# Reading a nanobody interface, swap by swap

An arginine stands out from a leucine-rich helix of the target, a HAD hydrolase-like protein from Pseudoduganella. The starting nanobody lays its CDR3 loop against this helix, while CDR2 meets a separate patch of glutamates, threonine and valines. All structures and binding outcomes here are computed by a model, not measured.

Target sequence: MRKQAMTINAILLNLDEILFDTAPLHLAACRAAMEDTGVPLRWSMPELREVASTVGWTRVLDVALPQEDQPESKGKRSRAIDLNAAHHRHFHNALAIRKPEANPRGVQLIKDALDAGCKLGVISDLPAASASALLEQLFGNDVNSKFTLVASRHDAAHRQHDGMHALALRTMGVHADETVLIDTSLPNLLAARKSGLRTVHFKMPGILSWKSLPAMATRPN

Starting nanobody: QVQLVESGGGLVQAGGSLRLSCAASGFTSDSAPLWWYRQAPGKEREWVAAIILSLGVSWYADSVKGRFTISRDNAKNTVYLQMNSLKPEDTAVYYCNVIGSDEFNVVDEYWGQGTQVTVSA

A model of the two together, with the target as the first chain:
């Protein structure tokens, strides 16, 4: 028999798809990054979304190069690092001239959660500058009043990445079993569950609302 | 319920090859990424390779790129890890792992029991 859903006092959320439909911009940025290699990105948008769901957006291009172009030398690591950096640079630069569409369900979720006294935090797969730019496009000067925490998995040290949920809980002063992570990436969701958070695995066009969140969220591990 | 069974480990000389198998039940080829990890004695478990089954897209840790290859046999519901040019530092227990949802939409991970690979100098 399933237990009743517990009260939700905090939400941690990723930005991609949840607040912004960023996939078109990501696809354009990934294609631009790949142009310098002479190897075109052949993924469709659905394929790109599935790769991002598996590995997250931070290193999404790790899998873009053919195996035969991957020598065991140090240059192999440099190439993948440079490629993902170019992706995020193109993404960030494009934000100056292209505004990803906001997801109106995500925006309404934030409004309703704040009205209910719920704390909000962002843990983004994007570089901090891009995450901040997106949030400022939508909320202007109100970002710091709405979000107790804005953090980036991209900018975190490798070992910090796995502990970012615990750090977020401490920073926000909330308990894991009253906190929900909303994310699109399976490894992020698993890490949150191991940290005791409840989770929502979101895929567009999915249901996302404050009213439905207790039923959608898994029980803590 | 997902269940995973690894096989194919053994003792091999440096420079040799082995092919590991991960036989899976309860997962679909369209939805479950499959991960290979390894753990050497006294060390933390480390990621080795992965495949997105629905796309056939695979990627590898830097330490194994160019030497290890993932493939699958949909008819047998089995994923393989071909390991070539093996080195003593590849000595470890190798595990396959799937992240997926149960019938209550709970995201969890599933591990096999592991298969020992020993590479002698």
């Amino acid at each position: 028999m399933r237990k009743q859903a517990m009260t939700i006092n905090a939400i941690l959320l990723n930005l991609d798809e949840i607040l912004f439909d960023t996939a078109p911009l990501h696809l354009a940025a990934c294609r631009a990054a790949m142009e310098d290699t002479g190897v075109p990105l052949r993924w469709s948008m659905p394929e790109l979304r599935e790769v991002a769901s598996t590995v997250g957006w931070t290193r999404v291009l790790d899998v873009a190069l053919p195996q035969e172009d991957q020598p065991e030398s140090k240059g192999k690591r440099s190439r993948a690092i440079d490629l993902n950096a170019a992706h995020h640079r193109h993404f960030h630069n494009a934000l100056a001239i292209r505004k990803p569409e906001a997801n109106p369900r995500g925006v309404q979720l934030i409004k309703d959660a704040l009205d209910a006294g719920c704390k909000l935090g962002v843990i983004s797969d994007l570089p901090a500058a891009s995450a901040s730019a997106l949030l400022e496009q939508l909320f202007g000067n109100d970002v710091n009043s709405k979000f107790t925490l804005v953090a980036s998995r991209h900018d975190a040290a490798h070992r910090q990445h796995d502990g970012m949920h615990a750090l977020a809980l401490r920073t926000m002063g909330v308990h894991a079993d009253e906190t929900v992570l909303i994310d699109t990436s399976l490894p992020n969701l698993l890490a949150a569950r191991k940290s005791g958070l409840r989770t929502v695995h979101f895929k567009m066009p999915g249901i996302l609302s404050w009213k439905s969140l207790p039923a959608m969220a898994t029980r803590p591990n | 319920q997902v269940q995973l069974v690894e096989s194919g480990g053994g003792l091999v000389q440096a420079g040799g090859s082995l092919r590991l198998s991960c036989a899976a039940s309860g997962f679909t080829s369209d939805s479950a990424p499959l991960w290979w990890y390894r753990q050497a004695p006294g060390k933390e478990r480390e990621w080795v390779a992965a495949i997105i089954l629905s796309l056939g897209v695979s990627w590898y840790a830097d330490s194994v790129k160019g030497r290890f290859t993932i493939s699958r046999d949909n008819a047998k519901n089995t994923v393989y890890l071909q390991m070539n040019s093996l080195k003593p530092e590849d000595t470890a227990v190798y595990y396959c792992n799937v992240i997926g949802s149960d019938e209550f939409n709970v995201v969890d991970e599933y591990w096999g029991q592991g298969t020992q690979v020993t590479v002698s100098a």

Numbering runs sequentially along each chain, without an antibody scheme. Each variant is compared with the parent sequence, the best design up to that point.

## The CDR2 patch and the tip of CDR3

What happens on changing binder serine 54 to threonine? The serine hydrogen-bonds to target Glu50.

Prediction: The ranking hardly moves, and the parent sequence stays. The threonine only grazes Glu50, while binder Val107 gains contact with target His201. The hydrogen bond may be dispensable.

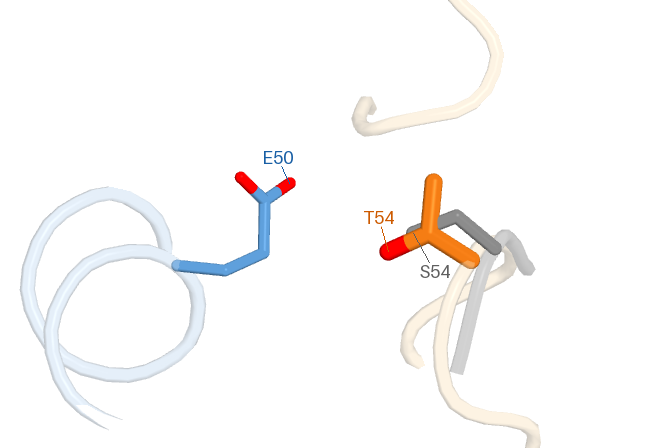
Serine 54 (gray) to threonine (orange), beside target Glu50 (blue). Throughout, dashed lines are the polar contacts of just the one model drawn; only those that persist from model to model count as bonds in the text.

What about serine 54 to asparagine together with tryptophan 59 to phenylalanine? Binder Ser54 bonds to target Glu50, and Trp59 lies against target Thr54, Val55 and Val63.

Prediction: This variant ranks far worse, with no reliable placement on the target. A smaller ring may cover the valines poorly, but either swap could be responsible.

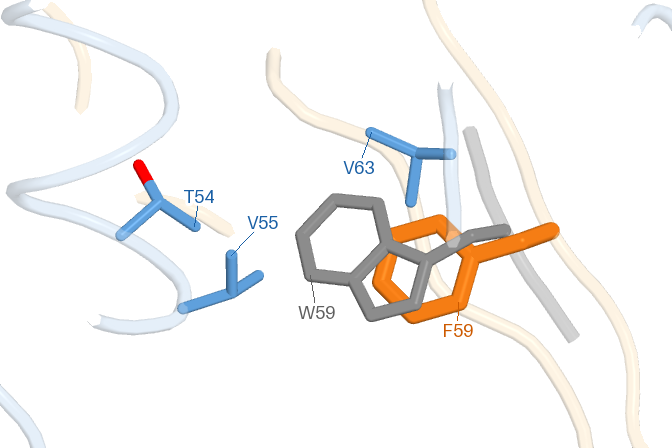
Tryptophan 59 to phenylalanine, with target Thr54, Val55 and Val63.

How does the binder respond to leucine 55 to tyrosine plus phenylalanine 104 to tyrosine? Leu55 in CDR2 touches target Glu47 and Glu50; Phe104 in CDR3 touches target Arg2.

Prediction: The modelled interaction gets weaker, and the binding geometry becomes uncertain. No dependable contacts remain to explain the loss or separate the swaps.

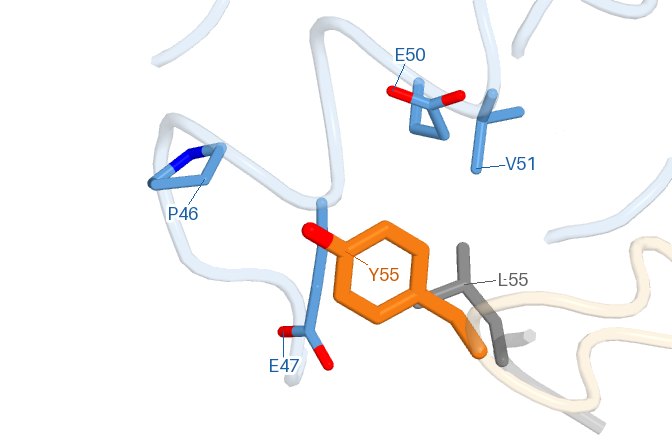
Leucine 55 to tyrosine, near target Pro46, Glu47, Glu50 and Val51.

## Along CDR3

What follows from shortening binder glutamate 109 to aspartate? The glutamate rests on target Leu190 and Lys194, forming a salt bridge with the lysine.

Prediction: The variant ranks level with the parent sequence and is set aside. Aspartate retains the bridge and the Leu190 contact, so either acid seems long enough.

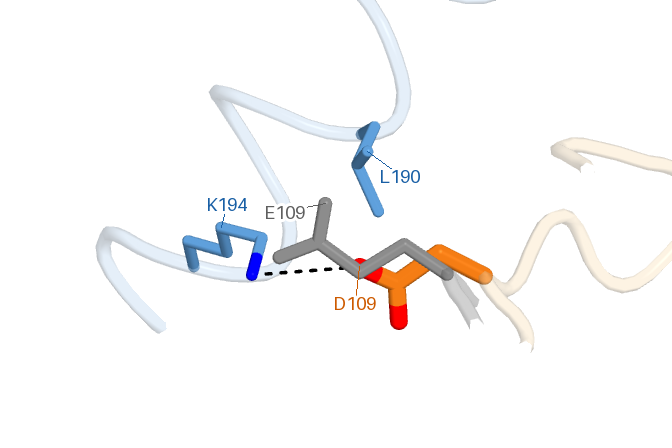
Glutamate 109 to aspartate, with target Leu190 and Lys194.

And binder phenylalanine 104 to leucine, which removes the ring lying against target Arg2?

Prediction: Predicted binding is essentially unchanged, and phenylalanine stays. Leucine finds no lasting partner, suggesting that the Arg2 contact contributes little.

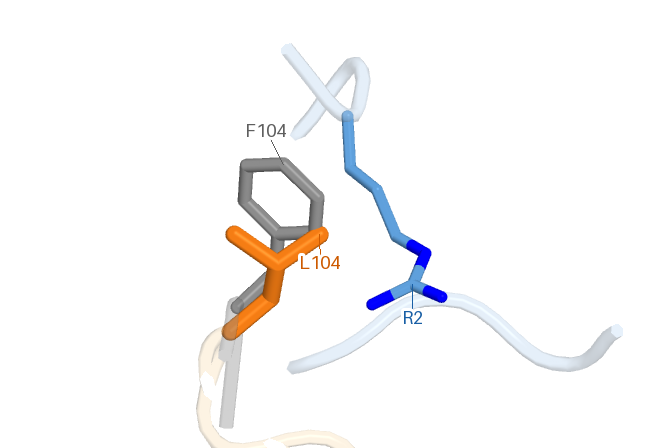
Phenylalanine 104 to leucine, beside target Arg2.

## Hydrophobic side chains in CDR2 and CDR3

What if the binder takes both tryptophan 59 to glutamate and phenylalanine 104 to glutamate? The tryptophan covers target Thr54, Val55 and Val63, and the phenylalanine meets target Arg2.

Prediction: The design is predicted to bind far more weakly, and the model cannot place it with confidence. Burying a charge against valines is a plausible cost, though the swaps are not separated.

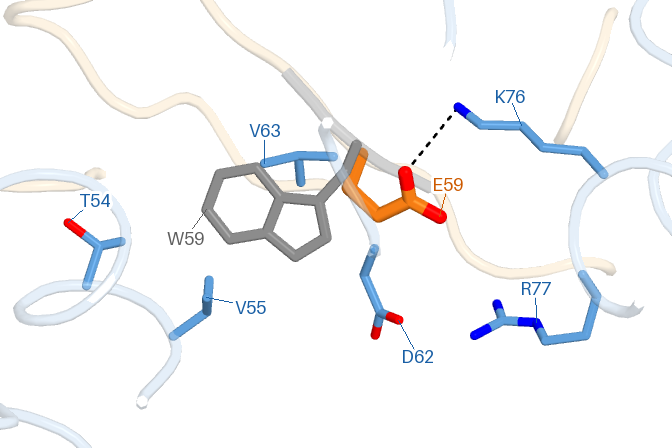
Tryptophan 59 to glutamate, among target Thr54, Val55, Asp62, Val63, Lys76 and Arg77.

How does valine 57 to isoleucine fare alongside phenylalanine 104 to tyrosine? Binder Val57, in CDR2, touches target Val63, while Phe104 leans on target Arg2.

Prediction: The pair ranks better, and both swaps enter the parent sequence. Ile57 keeps Val63 and also reaches target Trp43, whereas Tyr104 has no stable contact. Extra nonpolar packing from isoleucine's added carbon is a reasonable explanation, but neither swap is tested alone.

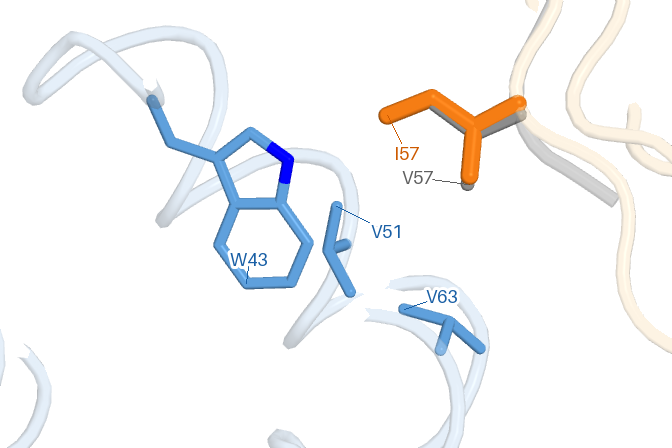
Valine 57 to isoleucine, with target Trp43, Val51 and Val63.

## Polar positions in CDR1 and CDR3

What comes of serine 31 to threonine with aspartate 108 to glutamate? Binder Ser31 in CDR1 brushes target Glu50, and Asp108 in CDR3 forms a salt bridge with target Arg193.

Prediction: The modelled interaction holds steady, and neither swap is kept. Both new residues repeat the old contacts, probably because each preserves the old chemistry.

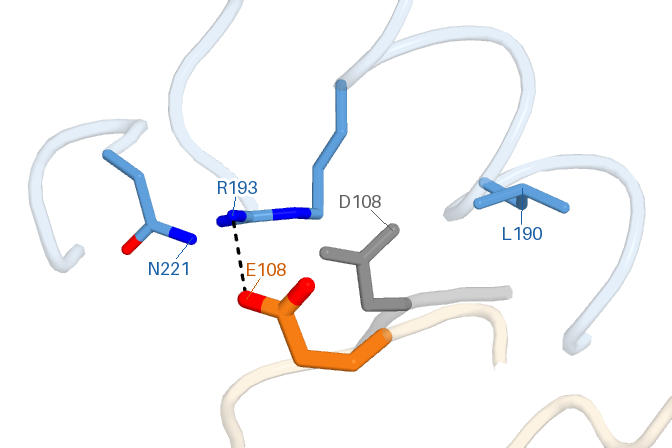
Aspartate 108 to glutamate, near target Leu190, Arg193 and Asn221.

## Back at the CDR2 patch

What does binder tryptophan 59 to valine do by itself? In this parent sequence, the ring sits on target Val55 and Val63.

Prediction: The variant ranks far worse, leaving no trustworthy picture of the complex. Here the loss belongs to position 59 alone. Valine is nonpolar too, so the patch apparently needs the breadth and reach of tryptophan.

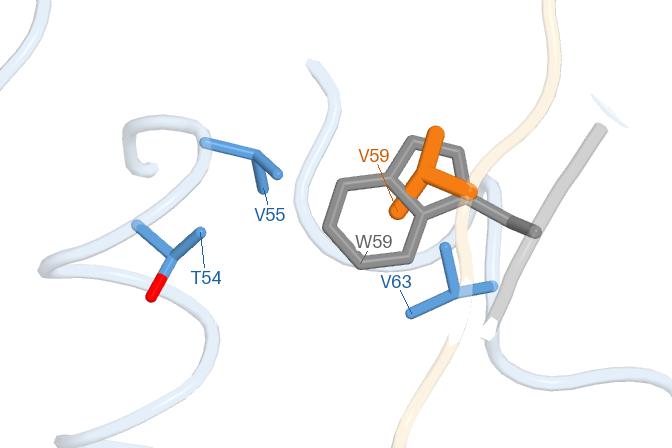
Tryptophan 59 to valine, facing target Thr54, Val55 and Val63.

What about binder leucine 55 to isoleucine? The leucine lies along target Glu47 and Glu50.

Prediction: This design is predicted to bind more tightly and becomes the parent sequence. Ile55 touches the same glutamates, and binder Ile57 loses target Val63, so the contacts do not explain the gain. Branching nearer the backbone may suit the loop's shape.

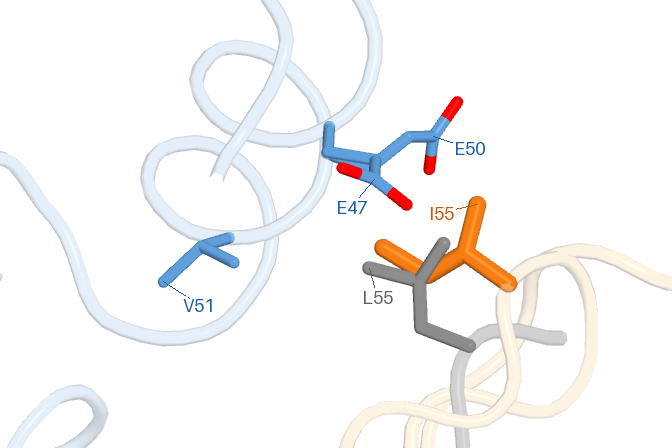
Leucine 55 to isoleucine, with target Glu47, Glu50 and Val51.

## The margins of CDR1 and CDR3

How do aspartate 30 to threonine and asparagine 105 to glycine affect the binder? Asp30 in CDR1 has no regular partner, and Asn105 in CDR3 skims target His201, Met216 and Thr218.

Prediction: The ranking is much the same, so the parent sequence stands. Thr30 stays unengaged, and Gly105 lightly meets target Thr199 and His201. Binder Ser101 gains a hydrogen bond to His201 while Ile99 loses target Leu186, changes that may offset each other.

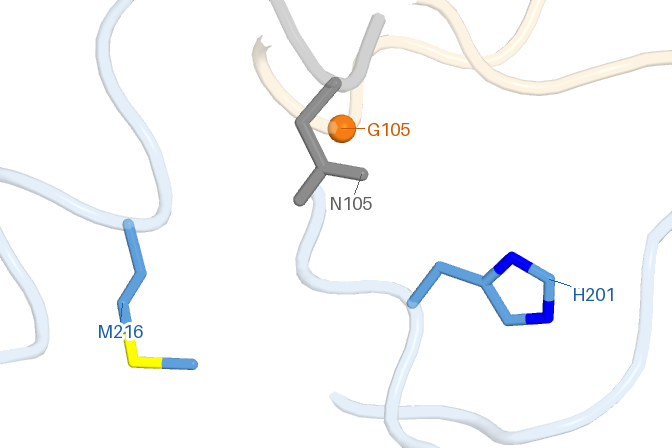
Asparagine 105 to glycine, near target His201 and Met216.

## Across both target patches

What results from serine 54 to histidine combined with isoleucine 57 to tryptophan? Binder Ser54 now only grazes target Glu50, and Ile57 rests on target Trp43.

Prediction: The combination ranks worse. His54 still just brushes Glu50, while Trp57 spreads over target Trp43, Glu47, Val51 and Val63. Binder Trp59 gains target Asp62 and Ser101 bonds to target His201, but binder Ile55 loses Glu47 and Val106 loses target Arg193. The added bulk may displace useful neighbors, so a wider footprint need not help.

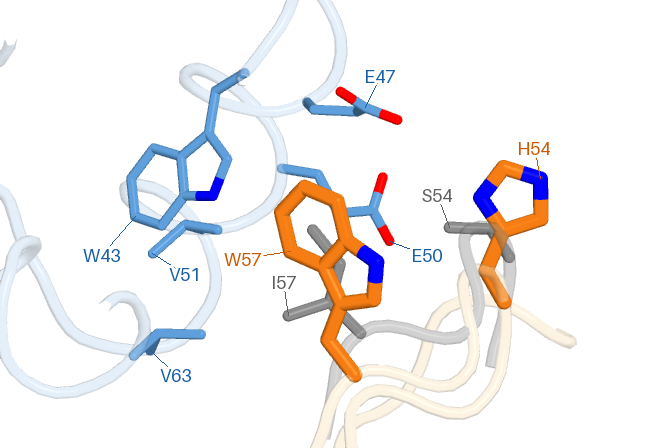
Isoleucine 57 to tryptophan and serine 54 to histidine, with target Trp43, Glu47, Glu50, Val51 and Val63.

What of tryptophan 59 to methionine plus valine 107 to methionine? Binder Trp59 covers target Thr54, Val55 and Val63. Val107 in CDR3 touches target Leu186 and Leu189 and makes a backbone hydrogen bond to Arg193.

Prediction: The modelled interaction gets much weaker, and no convincing arrangement emerges. Flexible methionine may be a poor substitute for the broad ring, although the swap at 107 could also contribute.

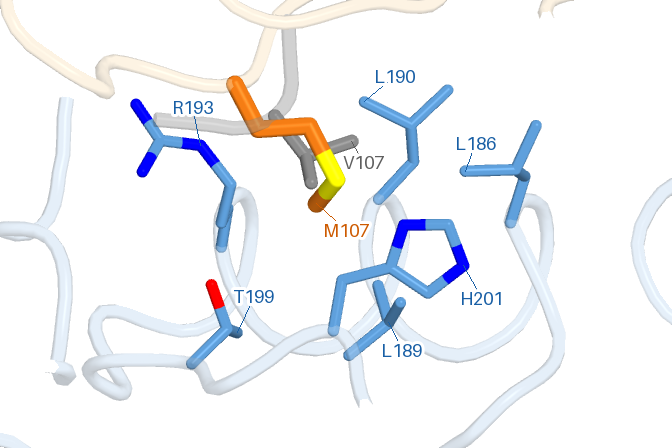
Valine 107 to methionine, among target Leu186, Leu189, Leu190, Arg193, Thr199 and His201.

Where does the binder land with serine 29 to phenylalanine and isoleucine 99 to valine? Ser29 in CDR1 makes no persistent contact, while Ile99 in CDR3 sits against target Leu186 and Leu190.

Prediction: It ranks better, and both swaps join the parent sequence. Phe29 has no consistent partner, Val99 keeps only Leu190, and binder Ser101 gains a hydrogen bond to target His201. The smaller valine might let CDR3 settle, or phenylalanine might shape CDR1; neither can take the credit alone.

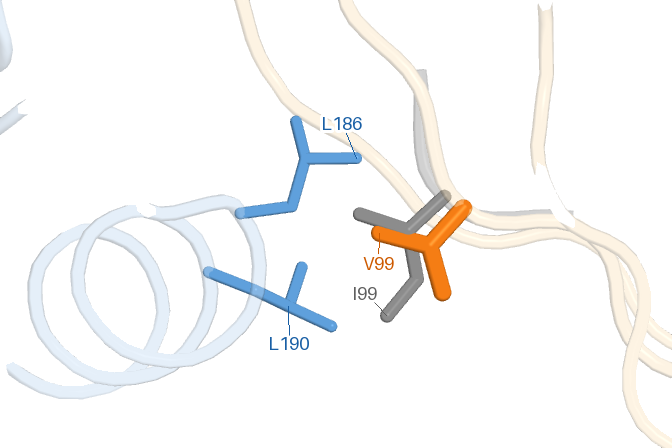
Isoleucine 99 to valine, beside target Leu186 and Leu190.

What is the effect of binder valine 107 to tryptophan? The valine nestles among target Leu186, Leu189, Leu190 and His201, with a backbone hydrogen bond to Arg193.

Prediction: Weaker binding is predicted, and valine stays. Trp107 touches Leu189, Leu190 and Arg193 but loses the backbone bond. Binder Trp35 gains target Leu186, and Trp59 gains target Thr54. However, binder Ser54, Val106 and Glu109 respectively lose the hydrogen bond to target Glu50, the contact with Arg193 and the salt bridge to Lys194. The large ring probably shifts the nanobody out of register.

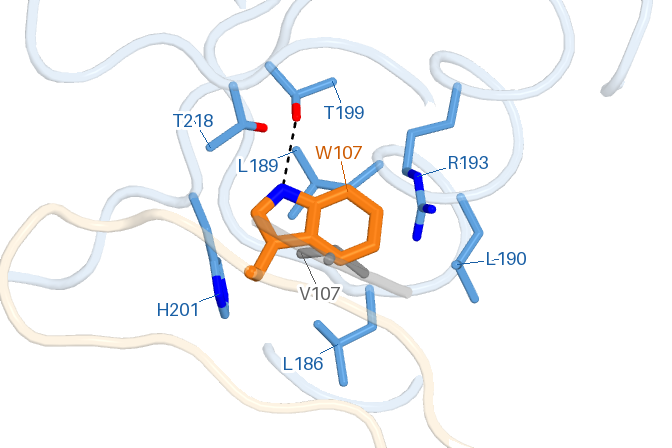
Valine 107 to tryptophan, with target Leu186, Leu189, Leu190, Arg193 and His201.

## The whole interface

The best design ranks far better than the start, and its predicted interface is confident. It carries serine 29 to phenylalanine, leucine 55 to isoleucine, valine 57 to isoleucine, isoleucine 99 to valine and phenylalanine 104 to tyrosine.

Final nanobody: QVQLVESGGGLVQAGGSLRLSCAASGFTFDSAPLWWYRQAPGKEREWVAAIILSIGISWYADSVKGRFTISRDNAKNTVYLQMNSLKPEDTAVYYCNVVGSDEYNVVDEYWGQGTQVTVSA

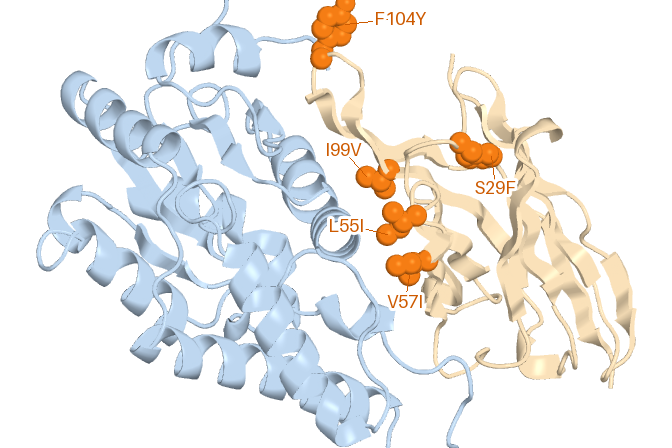
The final complex, with the target pale blue, the binder pale orange and side chains that differ from the start as orange spheres.

In CDR2, the predictions favor tryptophan at binder position 59, spanning target Val55 and Val63; every variant that replaces it ranks far worse. They prefer isoleucine at 55, against target Glu47 and Glu50. Isoleucine at 57, beside target Trp43, is also favored, though only as part of a pair. Binder Pro33, Trp35 and Ile52 surround target Thr54 but remain untested.

In CDR3, the predictions favor a compact valine at 107, fitting among the target leucines while keeping the backbone bond to Arg193. Valine at 99, on target Leu190, has support from a paired swap. Acids at binder positions 108 and 109 meet target Arg193 and Lys194, and either length appears acceptable. Position 104 seems to need no ring, and position 54 tolerates threonine.

The changes to avoid, by these predictions, are replacing binder Trp59, enlarging Val107, and adding bulk at 54 and 57 together.